The target was L-rhamnose mutarotase from Victivallis.

Target sequence: MRNAFLLKLRPGCAEEYRRRHAAIWPDMLRALRNAGVADYTIWLDSRSGTLFAQRIVAAPERLDALRRDPVFQRWQESMAELLEPDPDGCGPSTVPLEELFHLD

Starting antibody Fv, numbered sequentially along each chain: VH: QVQLVQSGGGLVQPGGSLRVSCAASGFKYRILRMDWVRQAPGKGFEWVGRSFAFLGEVTTEYAASVRGRFTISRHTSEDLLYLELNTVKTEDTAVYFCARDIFKIPPGSSGYTLIEIWGQGTMVTVSS VL: DIQMTQSPSSVSASVGDRVIITCRASQGVRNFLAWYQQKPGRAPRLLIYDASNLQSGVPSRFSGRGSGTEFTLTINSLQPEDFATYYCQQDYSAPLTFGGGTKVEIK

Folding the sequences together gives this model.
């Protein structure tokens, strides 16, 4: 199942965001694979600072296990300083997206 | 400077309720992960629970000894974390700590360093 | 649950001594093992994270080794400020668990 959402970078953080993902921790890649996450792509609209993330998710309950994975939590904590926070909630601002069309 | 300042606690009767608070200050971004840990007088540590916020959701986990009786919650506008102790037992008597790990990636680094911060502790005494 | 067994439970030592504390996990925890120092009435202080990484501001006389199930904390030349209780802790899986502690006392 495809899953997508938006995030927002803080101003001036695009290059550091790119650099950290280019050097993503091997344990973080392992955590994603173990959770059944595949085809994970993050796109940037450089004018707005909007990040578009898309991934294939094997099962929702495996994402629950990922959220409890200590490596996943460490990675997200390390990255939070680059992202705009959610003004009304906890953690980075996020906008879930609805899939309207897909062609195999 | 970053710190965690705790408040609340005190004396409570068995079966009663109280709340311990943990306020974060000096942080540049909102707290994603926070733990509660307790230490009974003269004893070692027991993990109580964890709160983790990601993608608009908060995941909580609890030790078996407190599950169903204790609740971790957040007040997002004030960077406050709460531990609500309900249906307390004498074995819940302890100093309660909040703690946070910050895994920071230094500029130009592929690794990380850790900044760990503990609150000062809050005594909870459960006694008749 | 992963049980953490720490030894010795106490040690009497003199300034300048080398102190070694061991910690064993009932299941593998990879390198997700931390060492803490606690003085009476205080919150614990992190010394070592990920089994061997020295926390900033911690003296180099402290070192950690191990992975999987067997870990050690070494204090190479004990100083007066090192008389405290030491704990290991795993963060590999919930519930997080701690060793029973090692009290380092002045001889």
């Amino acid at each position: 199942m495809r899953n997508a959402f938006l995030l927002k970078l803080r101003p001036g953080c695009a290059e550091e965001y790119r650099r950290r993902h280019a050097a993503i921790w091997p344990d973080m890649l392992r955590a994603l694979r173990n959770a059944g996450v595949a085809d994970y792509t993050i796109w940037l609209d450089s004018r707005s600072g909007t990040l578009f993330a898309q991934r294939i998710v094997a099962a929702p309950e495996r994402l629950d296990a990922l959220r409890r994975d200590p490596v996943f939590q460490r990675w997200q904590e390390s990255m939070a300083e680059l992202l705009e926070p959610d003004p009304d909630g906890c953690g980075p601002s996020t906008v879930p997206l609805e899939e309207l069309f897909h062609l195999d | 400077q970053v710190q965690l300042v705790q408040s609340g606690g005190g004396l409570v009767q068995p079966g009663g309720s109280l709340r311990v608070s943990c306020a974060a200050s000096g942080f540049k971004y909102r707290i994603l992960r926070m733990d509660w840990v307790r230490q009974a007088p003269g004893k070692g540590f027991e993990w109580v629970g964890r709160s983790f916020a990601f993608l608009g959701e908060v995941t909580t986990e609890y030790a078996a000894s407190v599950r169903g009786r204790f609740t971790i919650s957040r007040h997002t506008s004030e960077d406050l974390l709460y531990l609500e102790l309900n249906t307390v037992k004498t074995e819940d008597t302890a100093v309660y700590f909040c703690a946070r790990d910050i895994f920071k990636i230094p500029p130009g680094s592929s690794g990380y360093t850790l900044i760990e911060i503990w609150g000062q502790g809050t005594m909870v005494t459960v006694s008749s | 649950d992963i049980q953490m067994t720490q030894s010795p439970s106490s040690v009497s030592a003199s300034v300048g001594d080398r102190v070694i504390i061991t910690c064993r996990a009932s299941q593998g925890v990879r390198n997700f093992l931390a060492w803490y120092q606690q003085k009476p009435g205080r919150a614990p202080r992190l010394l070592i994270y990920d089994a061997s990484n020295l926390q900033s501001g911690v003296p180099s006389r402290f070192s950690g080794r191990g992975s999987g199930t067997e870990f050690t904390l070494t204090i190479n030349s004990l100083q007066p400020e090192d008389f405290a209780t030491y704990y290991c802790q795993q963060d590999y899986s919930a519930p997080l668990t701690f060793g029973g502690g090692t009290k380092v006392e002045i001889k």

All structures and binding effects described here were computed, and none has been checked by experiment.

Design 1 combined heavy L114Y with light F32Y and ranked far below the starting antibody, which remained the incumbent. Heavy L114, in CDR-H3, had made no consistent contact with the target, while light F32, in CDR-L1, had rested against target V71 and R74. The variant could not be placed reliably on the target, so there were no new contacts to show which tyrosine was responsible.

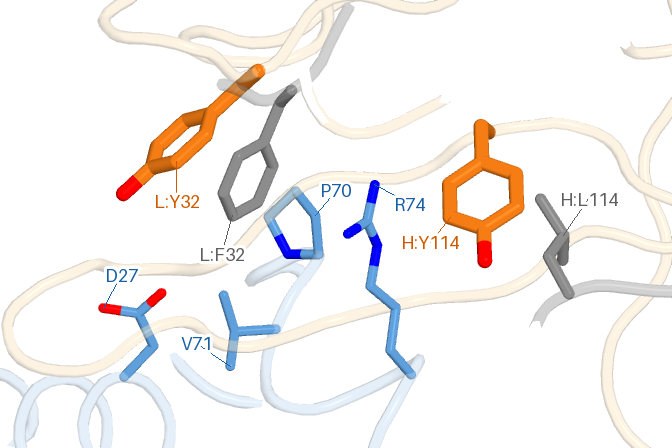
Light F32Y and heavy L114Y are overlaid on the starting pose near target D27, P70, V71 and R74, with old side chains in gray, new ones in orange and target residues in blue. These views use one predicted model apiece and draw its polar contacts as dashes; a bond that most other predictions lack is treated as absent in the text.

Design 2 paired heavy L55M with heavy L114Y, and computed binding went down sharply. Heavy L55, in CDR-H2, had lain against target F5 and T94, but the new complex was too uncertain to interpret. Suspicion fell on heavy L114Y, common to both designs so far, since a larger ring there might disturb CDR-H3 without meeting the target.

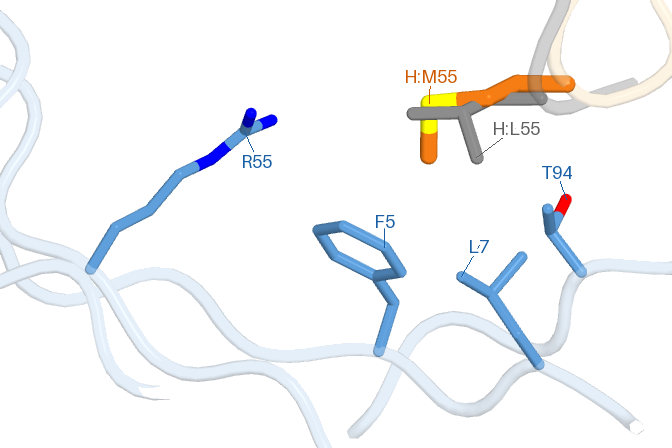
Heavy L55M is shown with target F5, L7, R55 and T94.

Design 3, carrying heavy R33T and light F32Y, ranked higher and became the incumbent. Heavy R33, in CDR-H1, had hydrogen-bonded to target Q73 but also held a positive charge close to target R74. Threonine gave up the Q73 contact, removed the like-charge pairing, and added a hydrogen bond to target E77 alongside the existing backbone one. Light Y32 kept the ring's packing against target V71 and R74 and reached target D27 with a hydrogen bond, which the phenylalanine side chain could not supply.

Among other shifts, target R74 lost its salt bridge to light D50 and gained a backbone hydrogen bond with light D91. Both substitutions plausibly helped by offering a hydroxyl to an acidic residue, though their shares could not be separated. The result also pointed further toward heavy L114Y as the trouble in design 1.

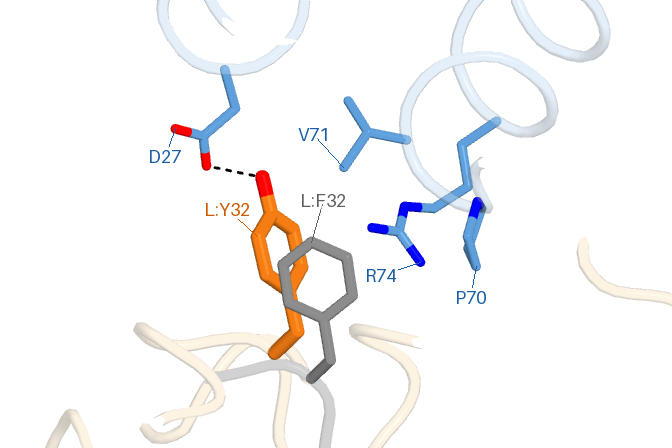
Light F32Y appears beside target D27, P70, V71 and R74.

Design 4 introduced heavy L55V and heavy P106H and was expected to be a much weaker binder. In the incumbent, heavy L55 met target F5 and T94, and heavy P106 made a backbone hydrogen bond to target R19. No dependable binding mode emerged. Valine may have been too short for its patch, or losing proline may have loosened CDR-H3.

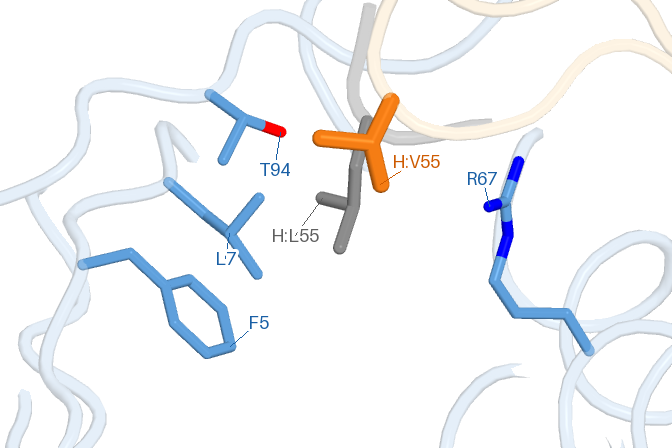
Heavy L55V is drawn with target F5, L7, R67 and T94.

Design 5 made the substitutions heavy R30K, R50K and R100E, and ranked far worse. These arginines had engaged the backbone of target D86, target Q73 and target E77, respectively. The variant's position was unresolved, but glutamate at heavy 100 would have replaced a salt bridge to E77 with two facing negative charges. That was a likely cost, although the lysines could also have contributed.

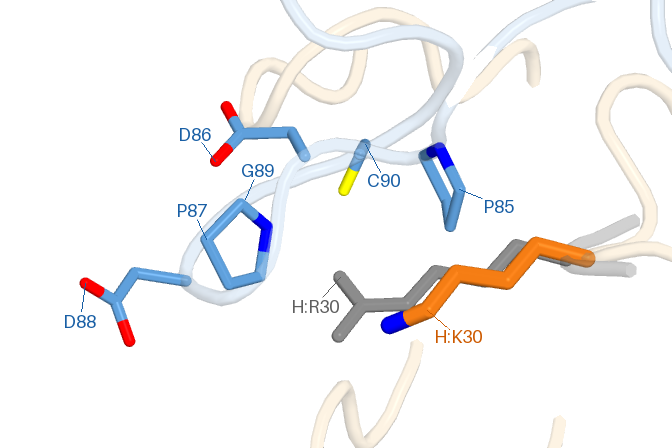
Heavy R30K is superimposed on the incumbent's pose beside target residues P85 through C90.

In design 6, heavy R30K, G56F and E57Q together were expected to hurt badly. Besides the bond from heavy R30 to target D86, the incumbent had a main-chain hydrogen bond between heavy G56 and target C90, and a backbone bond from heavy E57 to target R67. Glycine permits turns that phenylalanine adopts poorly, so CDR-H2 may have changed shape. There was no trustworthy model to check this against, and the recurring lysine was also a suspect.

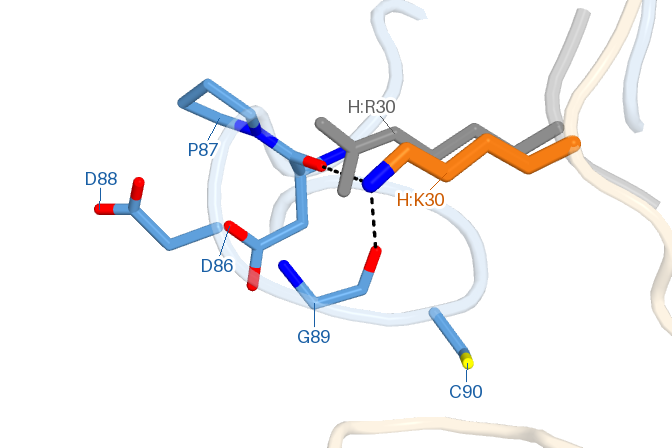
Heavy R30K is shown next to target D86, P87, D88, G89 and C90.

Design 7 joined heavy S110T and Y112H with the reversion light Y32F, and it ranked much lower. Heavy S110 had only grazed target R19, A23 and W25, whereas heavy Y112 had packed against W25. Histidine offered less ring surface, and the reversion removed the hydroxyl available to target D27. With no settled structure for the complex, the loss could not be divided among the three.

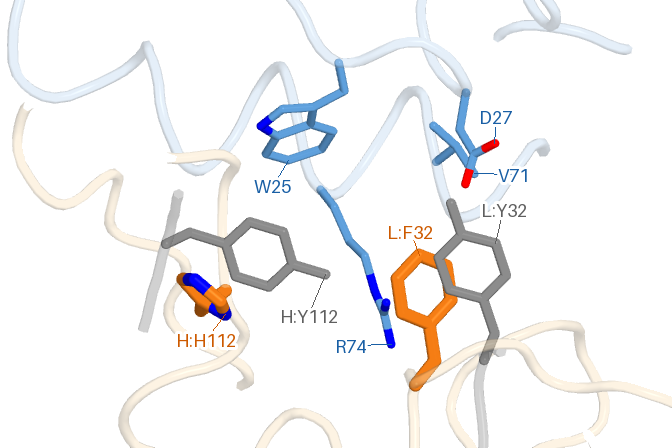
Light Y32F and heavy Y112H appear with target W25, D27, V71 and R74.

With heavy R30Y and I105N in design 8, computed binding fell steeply. Heavy I105, in CDR-H3, had nestled among target R20, W25 and S78, with a backbone hydrogen bond to R20. Polar asparagine was probably a poor match for the tryptophan ring, and tyrosine might not have preserved the bond from heavy R30 to target D86. The modeled placement was too doubtful to confirm either idea.

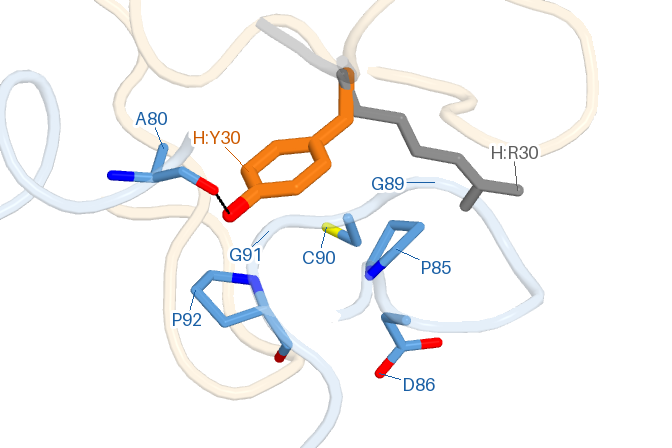
Heavy R30Y is drawn among target A80, P85, D86, G89, C90, G91 and P92.

Design 9 carried heavy I105M and light Y92D and was expected to bind far more weakly. It too lacked a reliable pose. Methionine kept heavy 105 hydrophobic but lacked the branched shape that had fitted against target W25. Light Y92, in CDR-L3, had merely brushed target P70, but aspartate there may have brought negative charge near target D69. Either could have explained the drop.

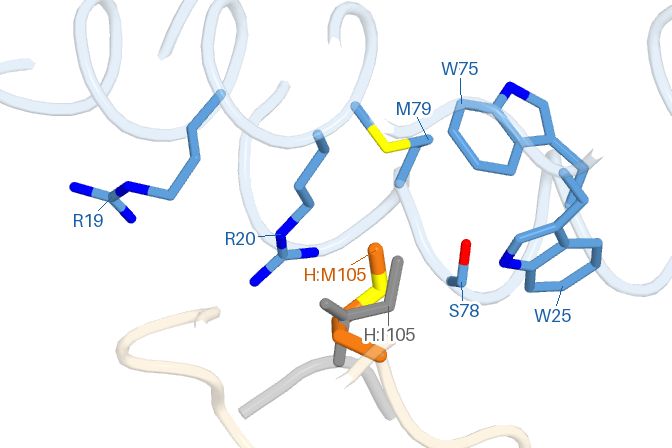
Heavy I105M is shown with target R19, R20, W25, W75, S78 and M79.

Design 10 combined heavy T33R, heavy S110T and light Y32F, and ranked far below the incumbent. The two reversions removed the hydroxyls that had served target E77 and D27, leaving the starting antibody with only heavy S110T added. The start had formed a defined interface and this variant did not, which suggested that heavy 110 tolerated even an extra methyl group poorly, despite its faint contact.

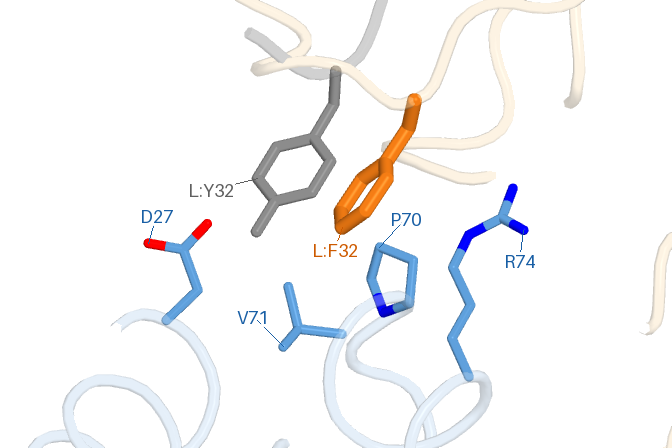
Light Y32F is pictured near target D27, P70, V71 and R74.

Design 12 was preceded by design 11, in which heavy R50L and R100M sent computed binding far down. Neither hydrophobic side chain could reproduce what the arginines had provided, a hydrogen bond to target Q73 and a salt bridge to target E77, and no convincing complex was obtained. Taken with design 5, this suggested that at least one of the two arginines mattered, though neither was changed alone.

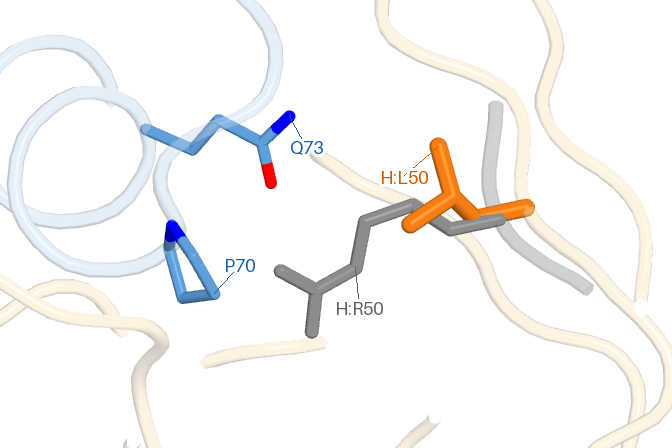
Heavy R50L is laid onto the incumbent's pose with target P70 and Q73.

In design 12, heavy R30N and L55M raised computed binding, and both were carried forward. Heavy N30 kept the hydrogen bond to the backbone of target D86, added one to the backbone of G91, and settled against target P85, G89 and G91. A short neutral amide seemed well suited to this glycine-containing loop and its accessible main chain.

Heavy M55 retained the packing against target F5 and T94 and gained a main-chain hydrogen bond with target C90. Elsewhere, the salt bridge from heavy E61 to target R68 was lost. The gain belonged to the pair, but the acceptance of methionine here again implicated heavy L114Y in design 2.

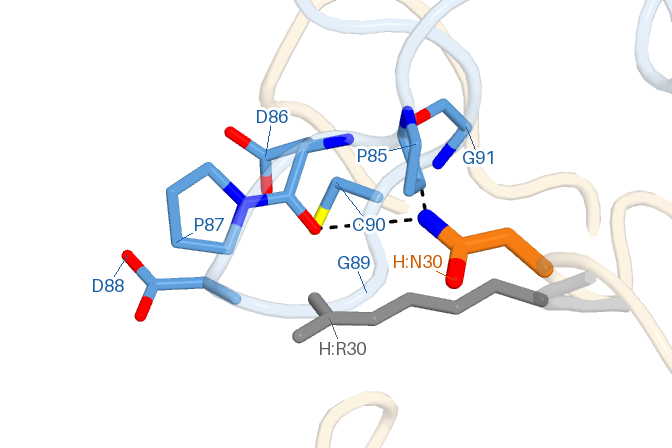
Heavy R30N is shown along target residues P85 through G91.

Design 13 brought in heavy I31V, heavy D101F and light Y92R, ranked better, and took over as incumbent. Heavy V31 skimmed target G89 just as isoleucine had, and heavy F101 made no steady contact where aspartate had faintly touched target E77. Light R92 kept a marginal contact with target P70 and added one with D69. The salt bridge between heavy E61 and target R68 also returned. Removing an acid near E77 and adding a base near D69 may have improved the charge match, but these slight contacts did not clearly explain the gain.

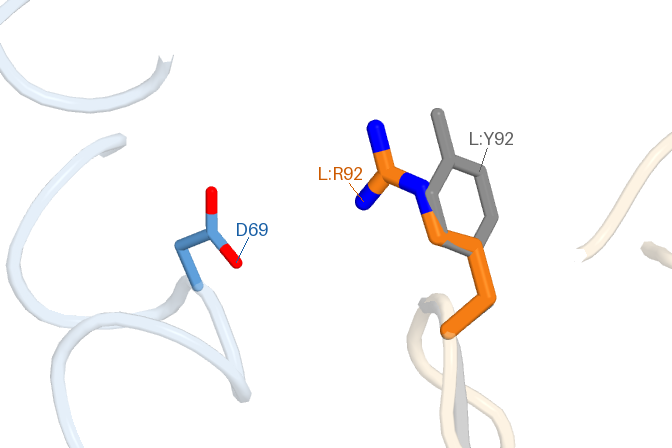
Light Y92R appears with target D69.

Design 14 altered CDR-H1 with heavy N30E, L32Y and T33H, and was expected to be a much weaker binder. Heavy N30 and T33 had hydrogen-bonded to the target's D86 loop and to E77, while heavy L32 lay against target Q76, E77, A80 and G91. The variant could not be positioned with confidence. Three larger side chains may have crowded this close fit, and glutamate may have been repelled by the acidic loop.

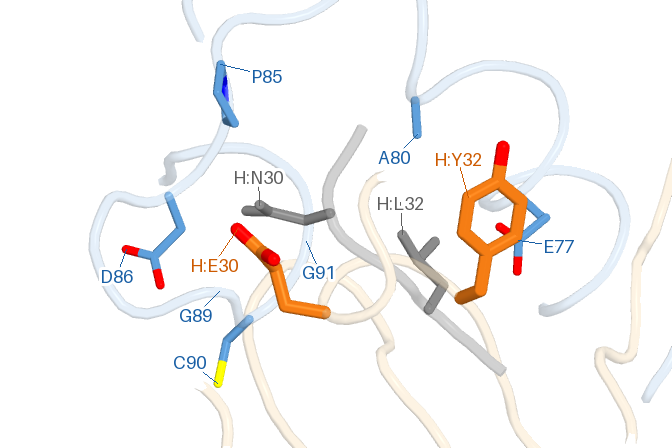
Heavy N30E and L32Y are overlaid on the incumbent's pose near target E77, A80, P85, D86, G89, C90 and G91.

Design 15, with heavy A53L, heavy I105E and light R30Q, ranked far worse. Heavy E105 held on to target R20 but lost the packing against W25 and S78, consistent with a charged group being unsuited to that patch. Light Q30 gave up the salt bridge to target D27. Heavy L53 made only glancing contacts where alanine had fitted against target C90, and neighboring heavy F52 lost its packing against target F72 and Q76 and its backbone bond to R67. All three sites lost contacts, so no single cause stood out.

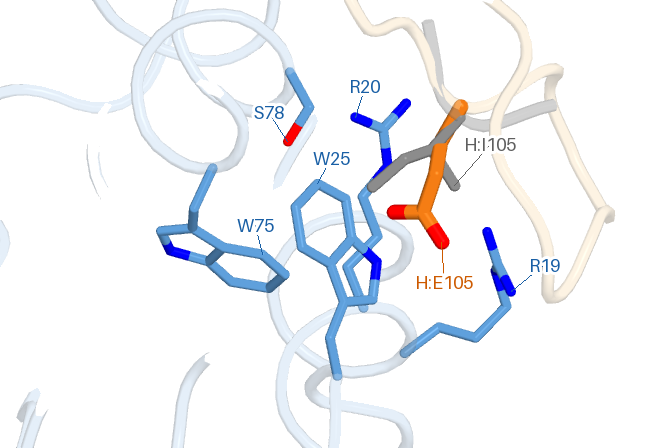
Heavy I105E is drawn with target R19, R20, W25, W75 and S78.

Heavy M55Y and I105S, in design 16, were expected to hurt considerably. Heavy Y55 still reached target F5 and T94 but lost the main-chain bond to C90, and heavy F52, E57 and T59 each lost an interaction with target R67. The bulky ring may have shifted CDR-H2. Heavy S105 kept only its packing against target R20, giving up the backbone bond and the contacts with W25 and S78. Serine was probably too small and polar to fill isoleucine's place.

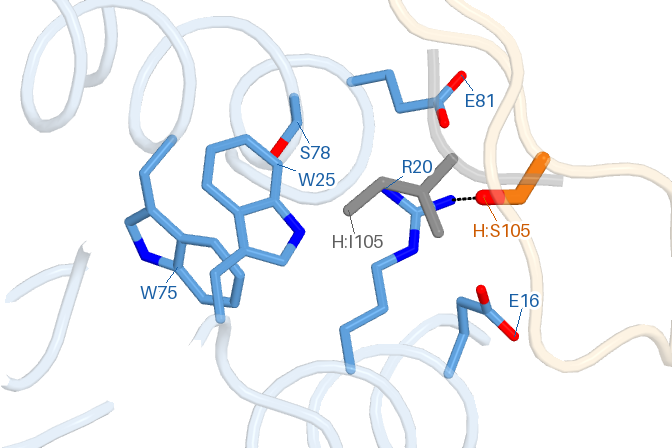
Heavy I105S is shown among target E16, R20, W25, W75, S78 and E81.

Design 17 paired heavy L32R with heavy T59A, and computed binding dropped a long way. Leucine's broad packing gave way to an arginine that only grazed target E77 and C90, suggesting that fit mattered more here than an opposite charge near E77. Heavy T59 had hydrogen-bonded to target R67 and lain against R67 and R68, whereas alanine had no hydroxyl and scarcely reached R67. The bonds from heavy N30 to target D86 and from heavy F52 to target R67 also disappeared.

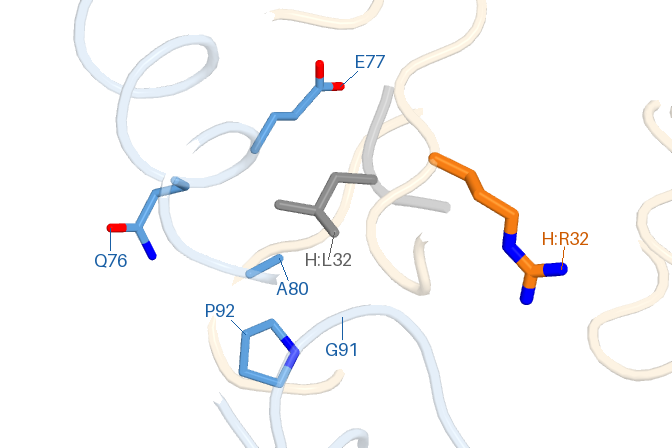
Heavy L32R appears with target Q76, E77, A80, G91 and P92.

Design 18 carried heavy Y29H and light S93V and ranked about level with the incumbent, which was retained. Histidine rested against target E81 as tyrosine had, and valine, like serine, hardly met target P70. Light D91 gained a backbone hydrogen bond to target R74, while heavy T59 lost its packing against target R68. Both substituted positions appeared to allow some variation.

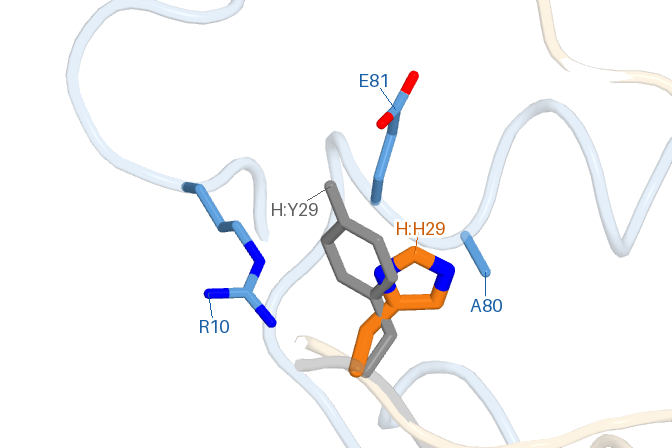
Heavy Y29H is pictured with target R10, A80 and E81.

The best overall was design 13, which ranked far above the start and had a confidently modeled interface. It carried heavy R30N, I31V, R33T, L55M and D101F, together with light F32Y and Y92R.

Final sequence: VH: QVQLVQSGGGLVQPGGSLRVSCAASGFKYNVLTMDWVRQAPGKGFEWVGRSFAFMGEVTTEYAASVRGRFTISRHTSEDLLYLELNTVKTEDTAVYFCARFIFKIPPGSSGYTLIEIWGQGTMVTVSS VL: DIQMTQSPSSVSASVGDRVIITCRASQGVRNYLAWYQQKPGRAPRLLIYDASNLQSGVPSRFSGRGSGTEFTLTINSLQPEDFATYYCQQDRSAPLTFGGGTKVEIK

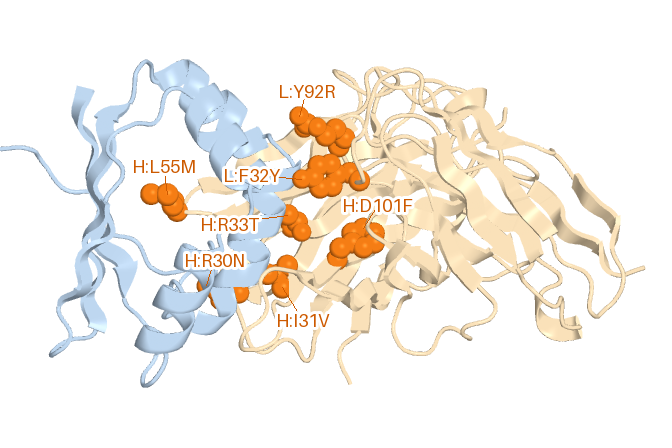
The whole final complex is shown with the target in pale blue, the binder in pale orange and the side chains that differ from the start as orange spheres.

The predictions favored compact polar side chains in CDR-H1: asparagine at heavy 30 for the backbone of target D86 and G91, and threonine at heavy 33 for target E77. They also favored well-fitted hydrophobic residues, with leucine at heavy 32 against target Q76 to A80, aromatic rings at heavy 52 and 54 against target F72 and Q76, methionine or leucine at heavy 55 against target F5 and T94, and isoleucine at heavy 105 against target W25. The best model gave the target's polar groups matching partners: heavy R50 for Q73, heavy T59 for R67, heavy E61 for R68, heavy R100 for E77, heavy K104 for E81, light R30 and Y32 for D27, and light D50 and D91 for R74.

The predictions disfavored designs that replaced heavy I105, removed heavy R50 and R100 together, or added bulk at heavy 32, 53, 56, 110 or 114, even though the last two made little or no target contact. Because substitutions came in groups, most of these warnings were inferences about individual positions. Heavy 29 and light 93 looked the most open to change without a cost in predicted binding.